Side-chain replacements in a minibinder against the outer membrane insertion C-signal protein

A tryptophan on one of the target's strands was the most distinctive residue of the modelled site, meeting both a loop and a helix of the starting binder. The target was a protein annotated as outer membrane insertion C-signal, of which the sequence below may be a single domain. The binder had 65 residues, with two helices joined by a long loop. All structures and effects on binding were computed, and none was measured.

Target sequence: MKRFFLLFAALFALSLSQASAQDYKNAIGGRFGSANGVSFKTGLNKGAMLELVGNFRSHDHANWFRITGLYEKYNPINGAPGLNWYYGGGASIGSYKVKGYDGDFYLAANGVLGLDYKFNGAPINISLDWVPALELTPNTGFWGGDVGLGLRFTF

Starting binder: QLSPKEIISRFLSFPLFILKEDLDYARKYKKAIENGEDPPDPNLPYPYHPEIDNLVEIAEAIDAQ

Structure prediction before any mutation:
Amino acid sequence: MKRFFLLFAALFALSLSQASAQDYKNAIGGRFGSANGVSFKTGLNKGAMLELVGNFRSHDHANWFRITGLYEKYNPINGAPGLNWYYGGGASIGSYKVKGYDGDFYLAANGVLGLDYKFNGAPINISLDWVPALELTPNTGFWGGDVGLGLRFTF
Amino acid sequence: QLSPKEIISRFLSFPLFILKEDLDYARKYKKAIENGEDPPDPNLPYPYHPEIDNLVEIAEAIDAQ
Repeated sequence: MKRFFLLFAALFALSLSQASAQDYKNAIGGRFGSANGVSFKTGLNKGAMLELVGNFRSHDHANWFRITGLYEKYNPINGAPGLNWYYGGGASIGSYKVKGYDGDFYLAANGVLGLDYKFNGAPINISLDWVPALELTPNTGFWGGDVGLGLRFTF
Repeated sequence: QLSPKEIISRFLSFPLFILKEDLDYARKYKKAIENGEDPPDPNLPYPYHPEIDNLVEIAEAIDAQ
């Protein structure tokens, strides 16, 4: 109990002491490409952002959804205000149902590498990133095919 | 040391460079399904990756240019 309370207090204090090096605090919108879905980014400490992506597709031979959480370290690009590159990692959970297979839980560890631009004078964010996966279930393997374009409203 | 212009240019090429093999697989997958055949390359995590439908659509859009 005391250890958990101290950990909770530390995490709460970190959330209150946000220091943003990024050009926006929050952004919500879509991420489109190899998978389509909703994307939310929120600023953390020291130039880091948390991104949550929810993907969903329903089609004749597959229905699936996935939620991905990414920790992203932002790095300014000298001479280009509003432009950052980022790298990081995270994890995905979801459910896959593919015709002819007993799809079930999806679990993966992810990397991310991308470029992020916040428009000056407008509440608009765009990004382009690659989110590779080390897929753990239902099958193990590397998937490098997740590339997406993000379009978001910043606030 | 890359300039901002060079960084932007490389990232704009990024999707096609990264996805080249996946788009080639998507084209082969589409062709096999149209012919009533098994999908190519049984060494993927399973015969059908959930993202393949979007990749097929992307490949079709590129090829229609």

Each step was compared with the best design up to that point, called the reference. Target residues are labelled as such, and all others belong to the binder.

Step 1. The predicted binding call for proline 4 to phenylalanine with isoleucine 58 to valine was a large loss. Pro4, early in the first helix, had rested against target Ile77, Gly79 and Ala80, while Ile58 in the second helix lay on target Gly33. The variant could not be placed reliably on the target, and the effects of the two replacements could not be separated. Neither was kept.

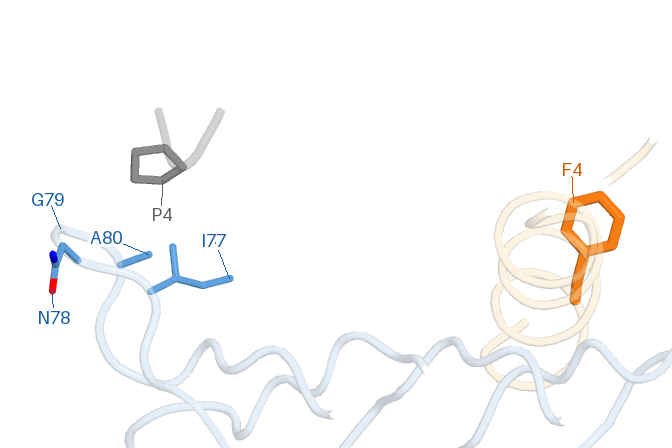
Proline 4 (gray) to phenylalanine (orange) beside target Ile77, Asn78, Gly79 and Ala80 (blue), with the variant laid onto the earlier pose. These views use one predicted model apiece and draw its polar contacts as dashes; only those that persist from model to model count as bonds in the text.

Step 2. When the binder was edited by histidine 49 to serine, it was predicted to bind about as strongly. His49, in the loop, had hydrogen-bonded to target Glu135 and leaned on target Trp143, whereas serine made no lasting contact. The pose shifted, bringing Phe11 against target Trp85 and Leu12 against target Leu115, which may have compensated. Histidine was retained.

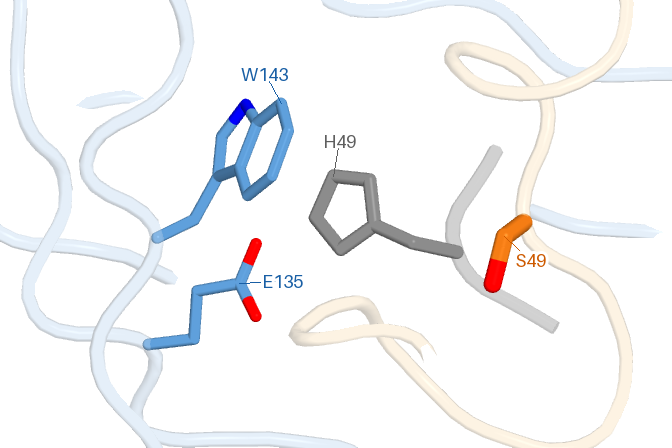
Histidine 49 to serine, with target Glu135 and Trp143.

Step 3. Carrying aspartate 22 to alanine, the binder was expected to attach far more firmly. Asp22, in the first helix, had only grazed target Trp143, Gly144 and Gly145. Alanine settled against target Gly145, and Phe11 gained contact with target Trp85 and Leu113. A carboxylate is costly to shield from water without a partner, so a small, helix-favoring methyl group probably suited this glycine-lined patch better. The variant became the reference.

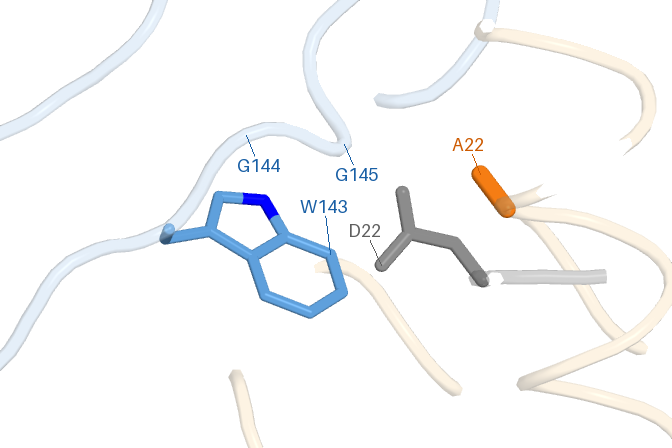
Aspartate 22 to alanine, with target Trp143, Gly144 and Gly145.

Step 4. Changing tyrosine 46 to phenylalanine led to a large loss of predicted affinity. This loop ring moved from target Tyr101 to target Tyr96 and Pro138, and the first helix lost contacts, including that of Ala22 with target Gly145. The hydroxyl may have helped position the loop, but it had shown no hydrogen bond to the target, and the size of the loss remained unexplained. Tyrosine stayed.

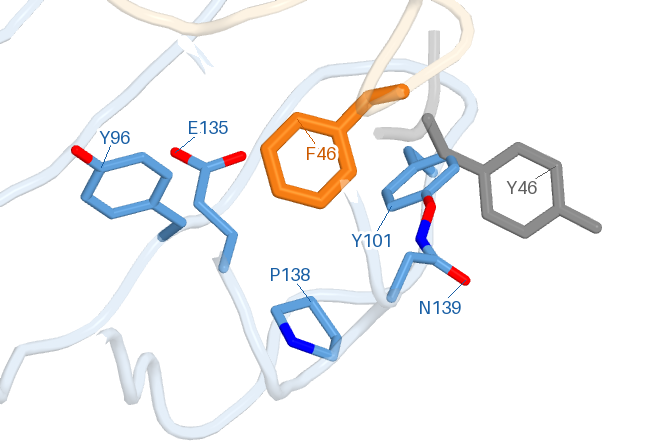
Tyrosine 46 to phenylalanine, with target Tyr96, Tyr101 and Pro138.

Step 5. With tyrosine 48 to phenylalanine and glutamate 57 to isoleucine, computed binding came out weaker than for the reference. Tyr48 in the loop had lain against target His61 and Val98, contacts that phenylalanine did not hold. Glu57 in the second helix had formed a salt bridge with target Arg57, which the uncharged isoleucine only brushed. Either loss could have mattered, and both replacements were dropped.

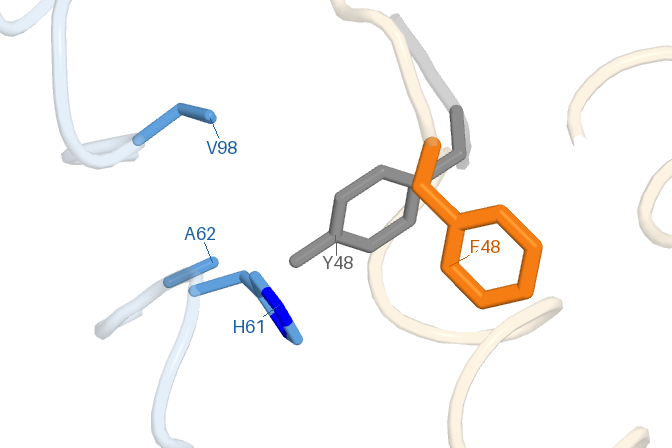
Tyrosine 48 to phenylalanine, with target His61, Ala62 and Val98.

Step 6. The leucine 19 to isoleucine variant behaved in the model as a severely compromised binder. Leu19, in the first helix, had rested on target Val147, and with isoleucine no dependable binding arrangement emerged. The two side chains are alike in size and hydrophobicity, so shape was the likely cause: isoleucine branches next to the backbone, where it may have crowded the helix or its contact surface. Leucine was kept.

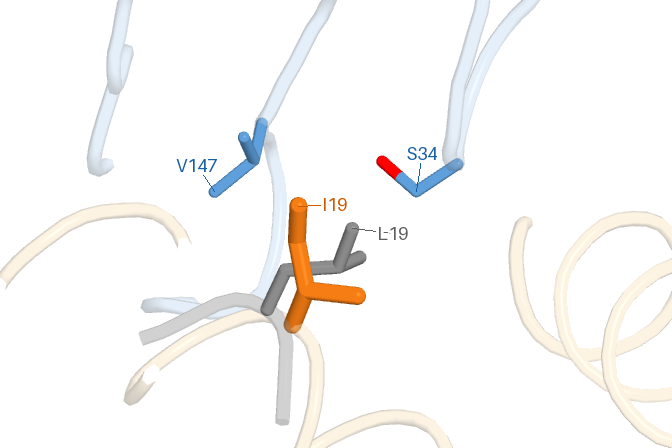
Leucine 19 to isoleucine, with target Ser34 and Val147.

Step 7. The predicted binding call for proline 40 to asparagine was a gain. Pro40, in the loop, had made no persistent contact with the target. Asparagine reached target Val98 and Tyr101 and hydrogen-bonded to the backbone of target Lys99. Glu51 also gained a hydrogen bond to target Ser34, although Pro47 left target Tyr101. A freer backbone and a polar amide plausibly let the binder's loop engage the facing loop of the target. This variant became the reference.

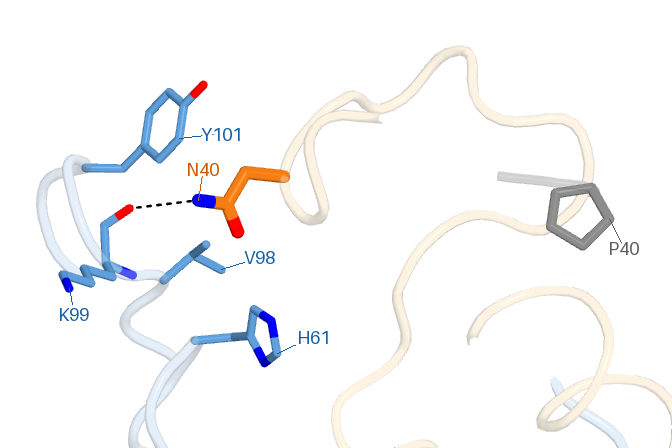
Proline 40 to asparagine, with target Val98, Lys99 and Tyr101 and the earlier binder laid onto the new pose.

Step 8. When edited by proline 50 to tyrosine and asparagine 54 to aspartate, the binder was predicted to bind far less strongly. Pro50, just ahead of the second helix, had nestled against target Trp64 and Tyr96, with a backbone hydrogen bond to the tryptophan. Asn54 had hydrogen-bonded to target Asn36, target Arg57 and the backbone of target Gly33. The variant had no reliable placement, so this step could not distinguish the removal of a rigid proline from the addition of a charge. The reference stood.

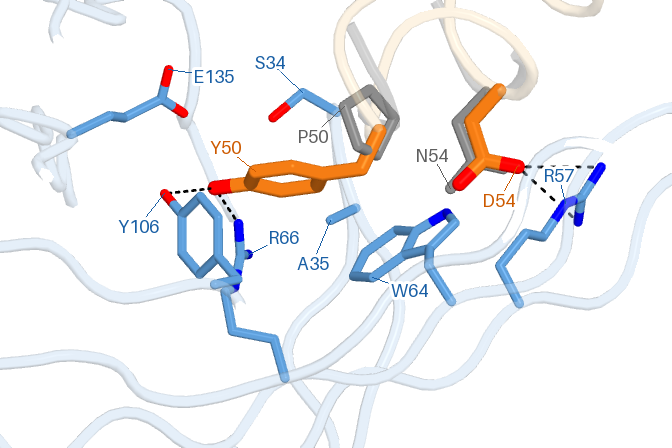
Proline 50 to tyrosine and asparagine 54 to aspartate, with target Ser34, Arg57, Trp64 and Arg66.

Step 9. Carrying tyrosine 29 to glutamine and glutamate 51 to histidine, the binder was expected to attach far less firmly. Tyr29, in the first helix, had merely skimmed target His61. Glu51, in the second, had formed a salt bridge with target Arg66 and hydrogen bonds to target Ser34 and Trp143, despite the like charge of target Asp146 nearby. No trustworthy complex was obtained. Loss of the carboxylate was a plausible cause, but neither replacement was tested alone, and neither was kept.

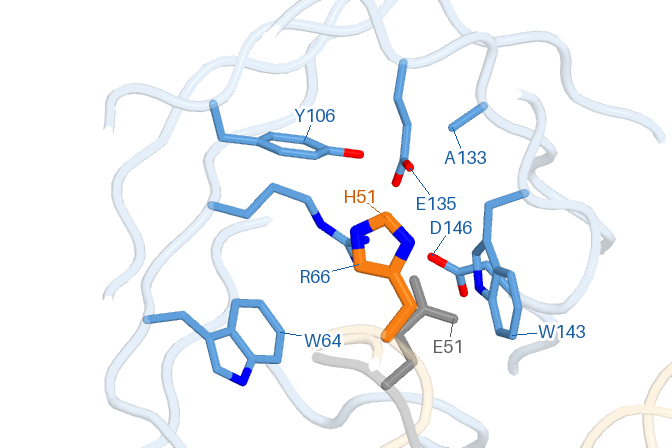
Glutamate 51 to histidine, with target Trp64, Arg66, Trp143 and Asp146.

Step 10. Changing phenylalanine 14 to tryptophan gave a large loss of predicted affinity. Both rings, projecting from the first helix, lay against target Leu113 and Trp130. Elsewhere, Leu12 parted from target Leu115, and Asn40 lost its hydrogen bond to target Lys99. The local contacts did not explain the result, although the bulkier indole may have disturbed the seating of the binder. Phenylalanine stayed.

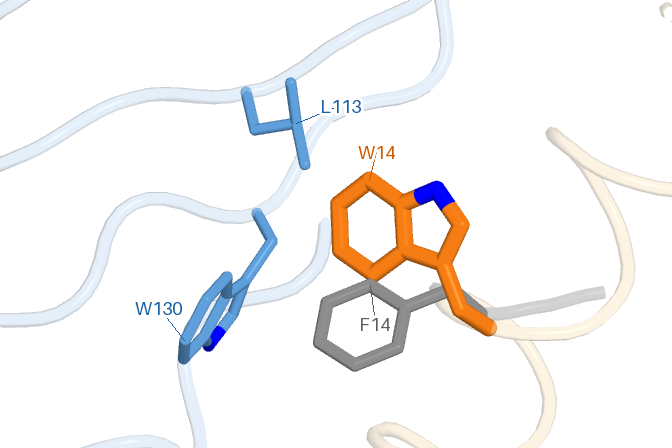
Phenylalanine 14 to tryptophan, with target Leu113 and Trp130.

Step 11. With asparagine 54 to aspartate alone, computed binding came out weaker than for the reference. Aspartate formed a salt bridge with target Arg57 but gave up the hydrogen bonds to target Asn36 and the backbone of target Gly33, and Glu51 lost its bond to target Ser34. An amide can both donate and accept hydrogen bonds, whereas a carboxylate only accepts, so a donor appeared more valuable here than a complementary charge. The replacement was not adopted.

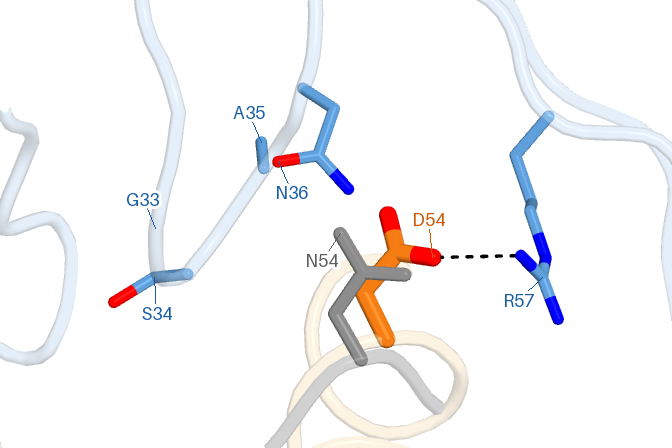
Asparagine 54 to aspartate, with target Gly33, Ser34, Asn36 and Arg57.

Step 12. The variant combining glutamate 51 to tryptophan with asparagine 54 to aspartate behaved in the model as a severely compromised binder. It lacked both the carboxylate that had paired with target Arg66 and the amide that had bonded to target Gly33 and Asn36, and its position on the target was uncertain. Since aspartate alone had cost less in step 11, the bulky, uncharged tryptophan probably added harm of its own. The reference was unchanged.

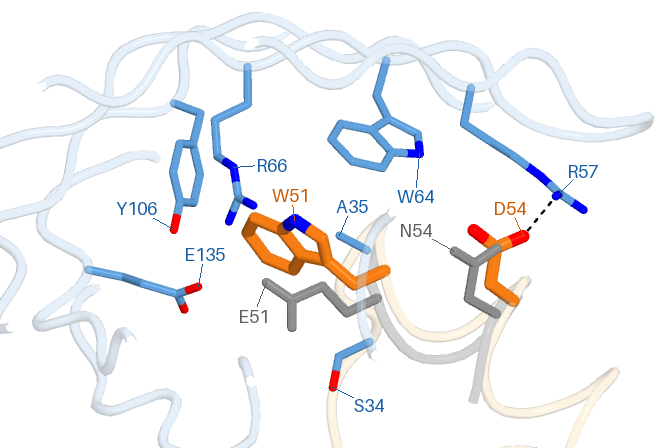
Glutamate 51 to tryptophan and asparagine 54 to aspartate, with target Ser34, Arg57, Trp64 and Arg66.

Step 13. The predicted binding call for proline 15 to threonine with asparagine 54 to glutamine was a gain. Threonine kept proline's contact with target Leu128 and added target Val147, and it restored a backbone hydrogen-bond donor within the first helix. Glutamine, unlike aspartate, preserved the bonds to target Gly33, Asn36 and Arg57, and it rested against that arginine instead of target Ser34. A more regular helix, a longer amide or both could have helped. The pair was carried forward in the new reference.

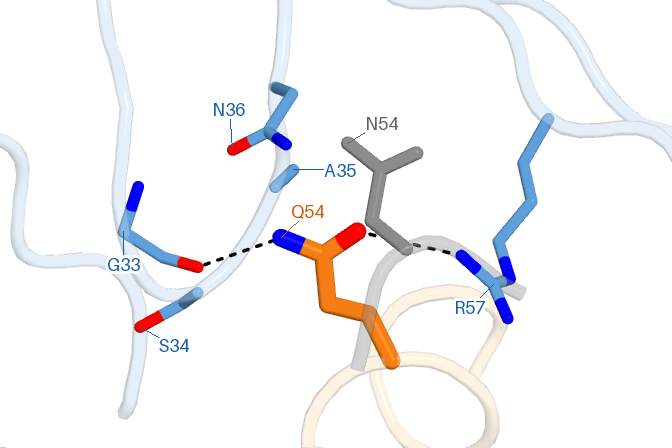
Asparagine 54 to glutamine, with target Gly33, Ser34, Asn36 and Arg57.

Step 14. When edited by phenylalanine 14 to leucine, the binder was predicted to bind about as strongly. Phe14 had touched target Phe8 and Trp130 in this reference, whereas leucine only grazed target Leu113. New contacts, among them Ile8 with target Leu115 and a hydrogen bond from Asn40 to target His61, may have made up the difference. Together with step 10, this suggested that the position tolerated a smaller hydrophobic residue better than a larger one. The reference kept phenylalanine.

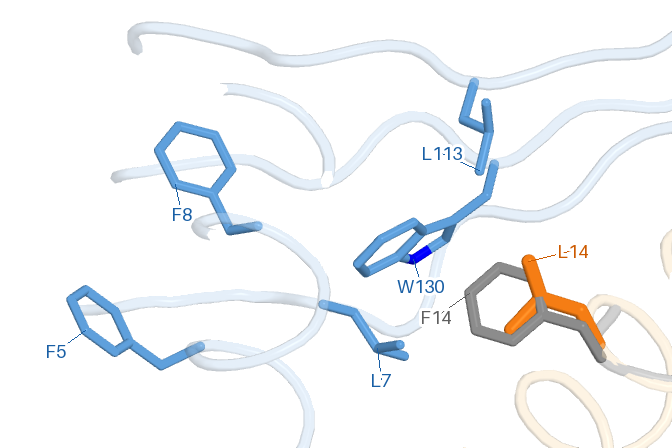
Phenylalanine 14 to leucine, with target Phe8, Leu113 and Trp130.

Step 15. Carrying phenylalanine 11 to arginine, the binder was expected to attach far less firmly. Phe11, in the first helix, had covered a broad, mostly nonpolar patch formed by target Phe12, Leu113, Gly114, Leu115, Leu128 and Asp129. Arginine reached only target Trp85 and Leu115 and made no salt bridge with target Asp129. A flexible, charged chain was probably a poor substitute for a flat ring in the hollow that a strand glycine leaves. It was not kept.

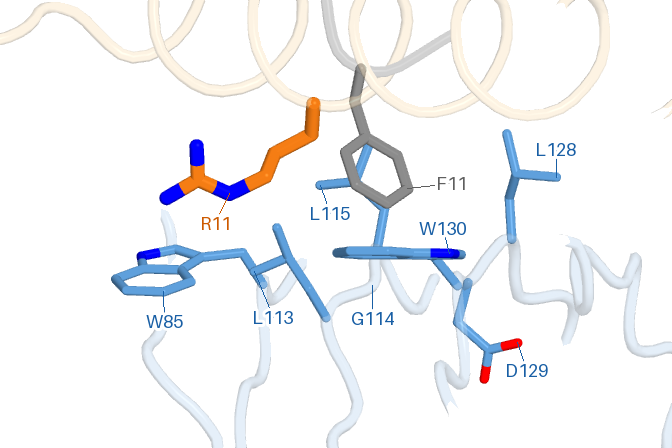
Phenylalanine 11 to arginine, with target Trp85, Leu113, Gly114, Leu115, Leu128 and Asp129.

Step 16. Combining phenylalanine 11 to isoleucine with histidine 49 to serine led to a large loss of predicted affinity. Isoleucine touched target Trp85, Gly114 and Leu115 but missed the rest of the patch. Serine stayed against target Trp143 without the hydrogen bond to target Glu135. Serine had made little difference in step 2, albeit in an earlier design, so position 11 was the likelier cause, suggesting that hydrophobicity alone was insufficient there. Neither replacement was adopted.

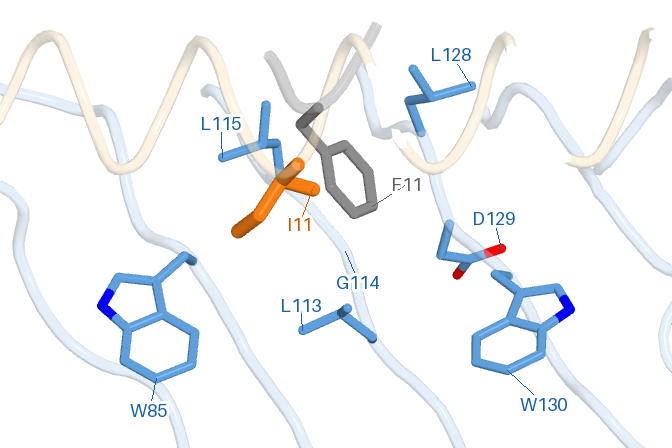
Phenylalanine 11 to isoleucine, with target Trp85, Leu113, Gly114, Leu115 and Leu128.

The best design overall was the reference established in step 13. It carried aspartate 22 to alanine, proline 40 to asparagine, proline 15 to threonine and asparagine 54 to glutamine. Its interface was modelled with confidence, and its predicted binding was far better than that of the starting design.

Final binder: QLSPKEIISRFLSFTLFILKEALDYARKYKKAIENGEDPNDPNLPYPYHPEIDQLVEIAEAIDAQ

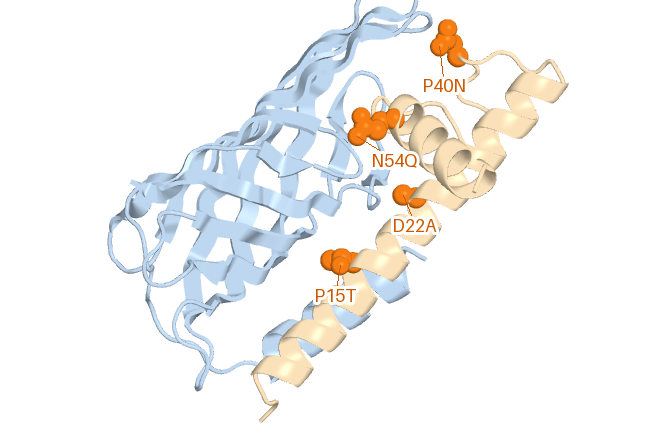
The final complex, with the target in pale blue, the binder in pale orange and the side chains that differ from the start as orange spheres.

Against this target, the predictions favored a hydrophobic first helix with closely fitted side chains. They preferred phenylalanine at position 11 over target Gly114 and its neighbors, phenylalanine or leucine at 14, leucine at 19 against target Val147, and alanine at 22 against target Gly145. Threonine at 15 was favored in combination with glutamine at 54. In the loop, the preferences were asparagine at 40 near target Val98 and tyrosine at 46. His49 appeared replaceable, while Pro50, seated on target Trp64, was never tested alone.

On the second helix, the predictions favored polar partners: glutamate at 51 for target Arg66 and Trp143, and a neutral amide at 54 for target Gly33, Asn36 and Arg57. Glu57 also paired with target Arg57, though its contribution was not isolated. The choices they argued against were arginine and probably isoleucine at 11, added bulk at 14, branching next to the backbone at 19, loss of the hydroxyl at 46, aspartate at 22 or 54, and probably an aromatic ring in place of the carboxylate at 51.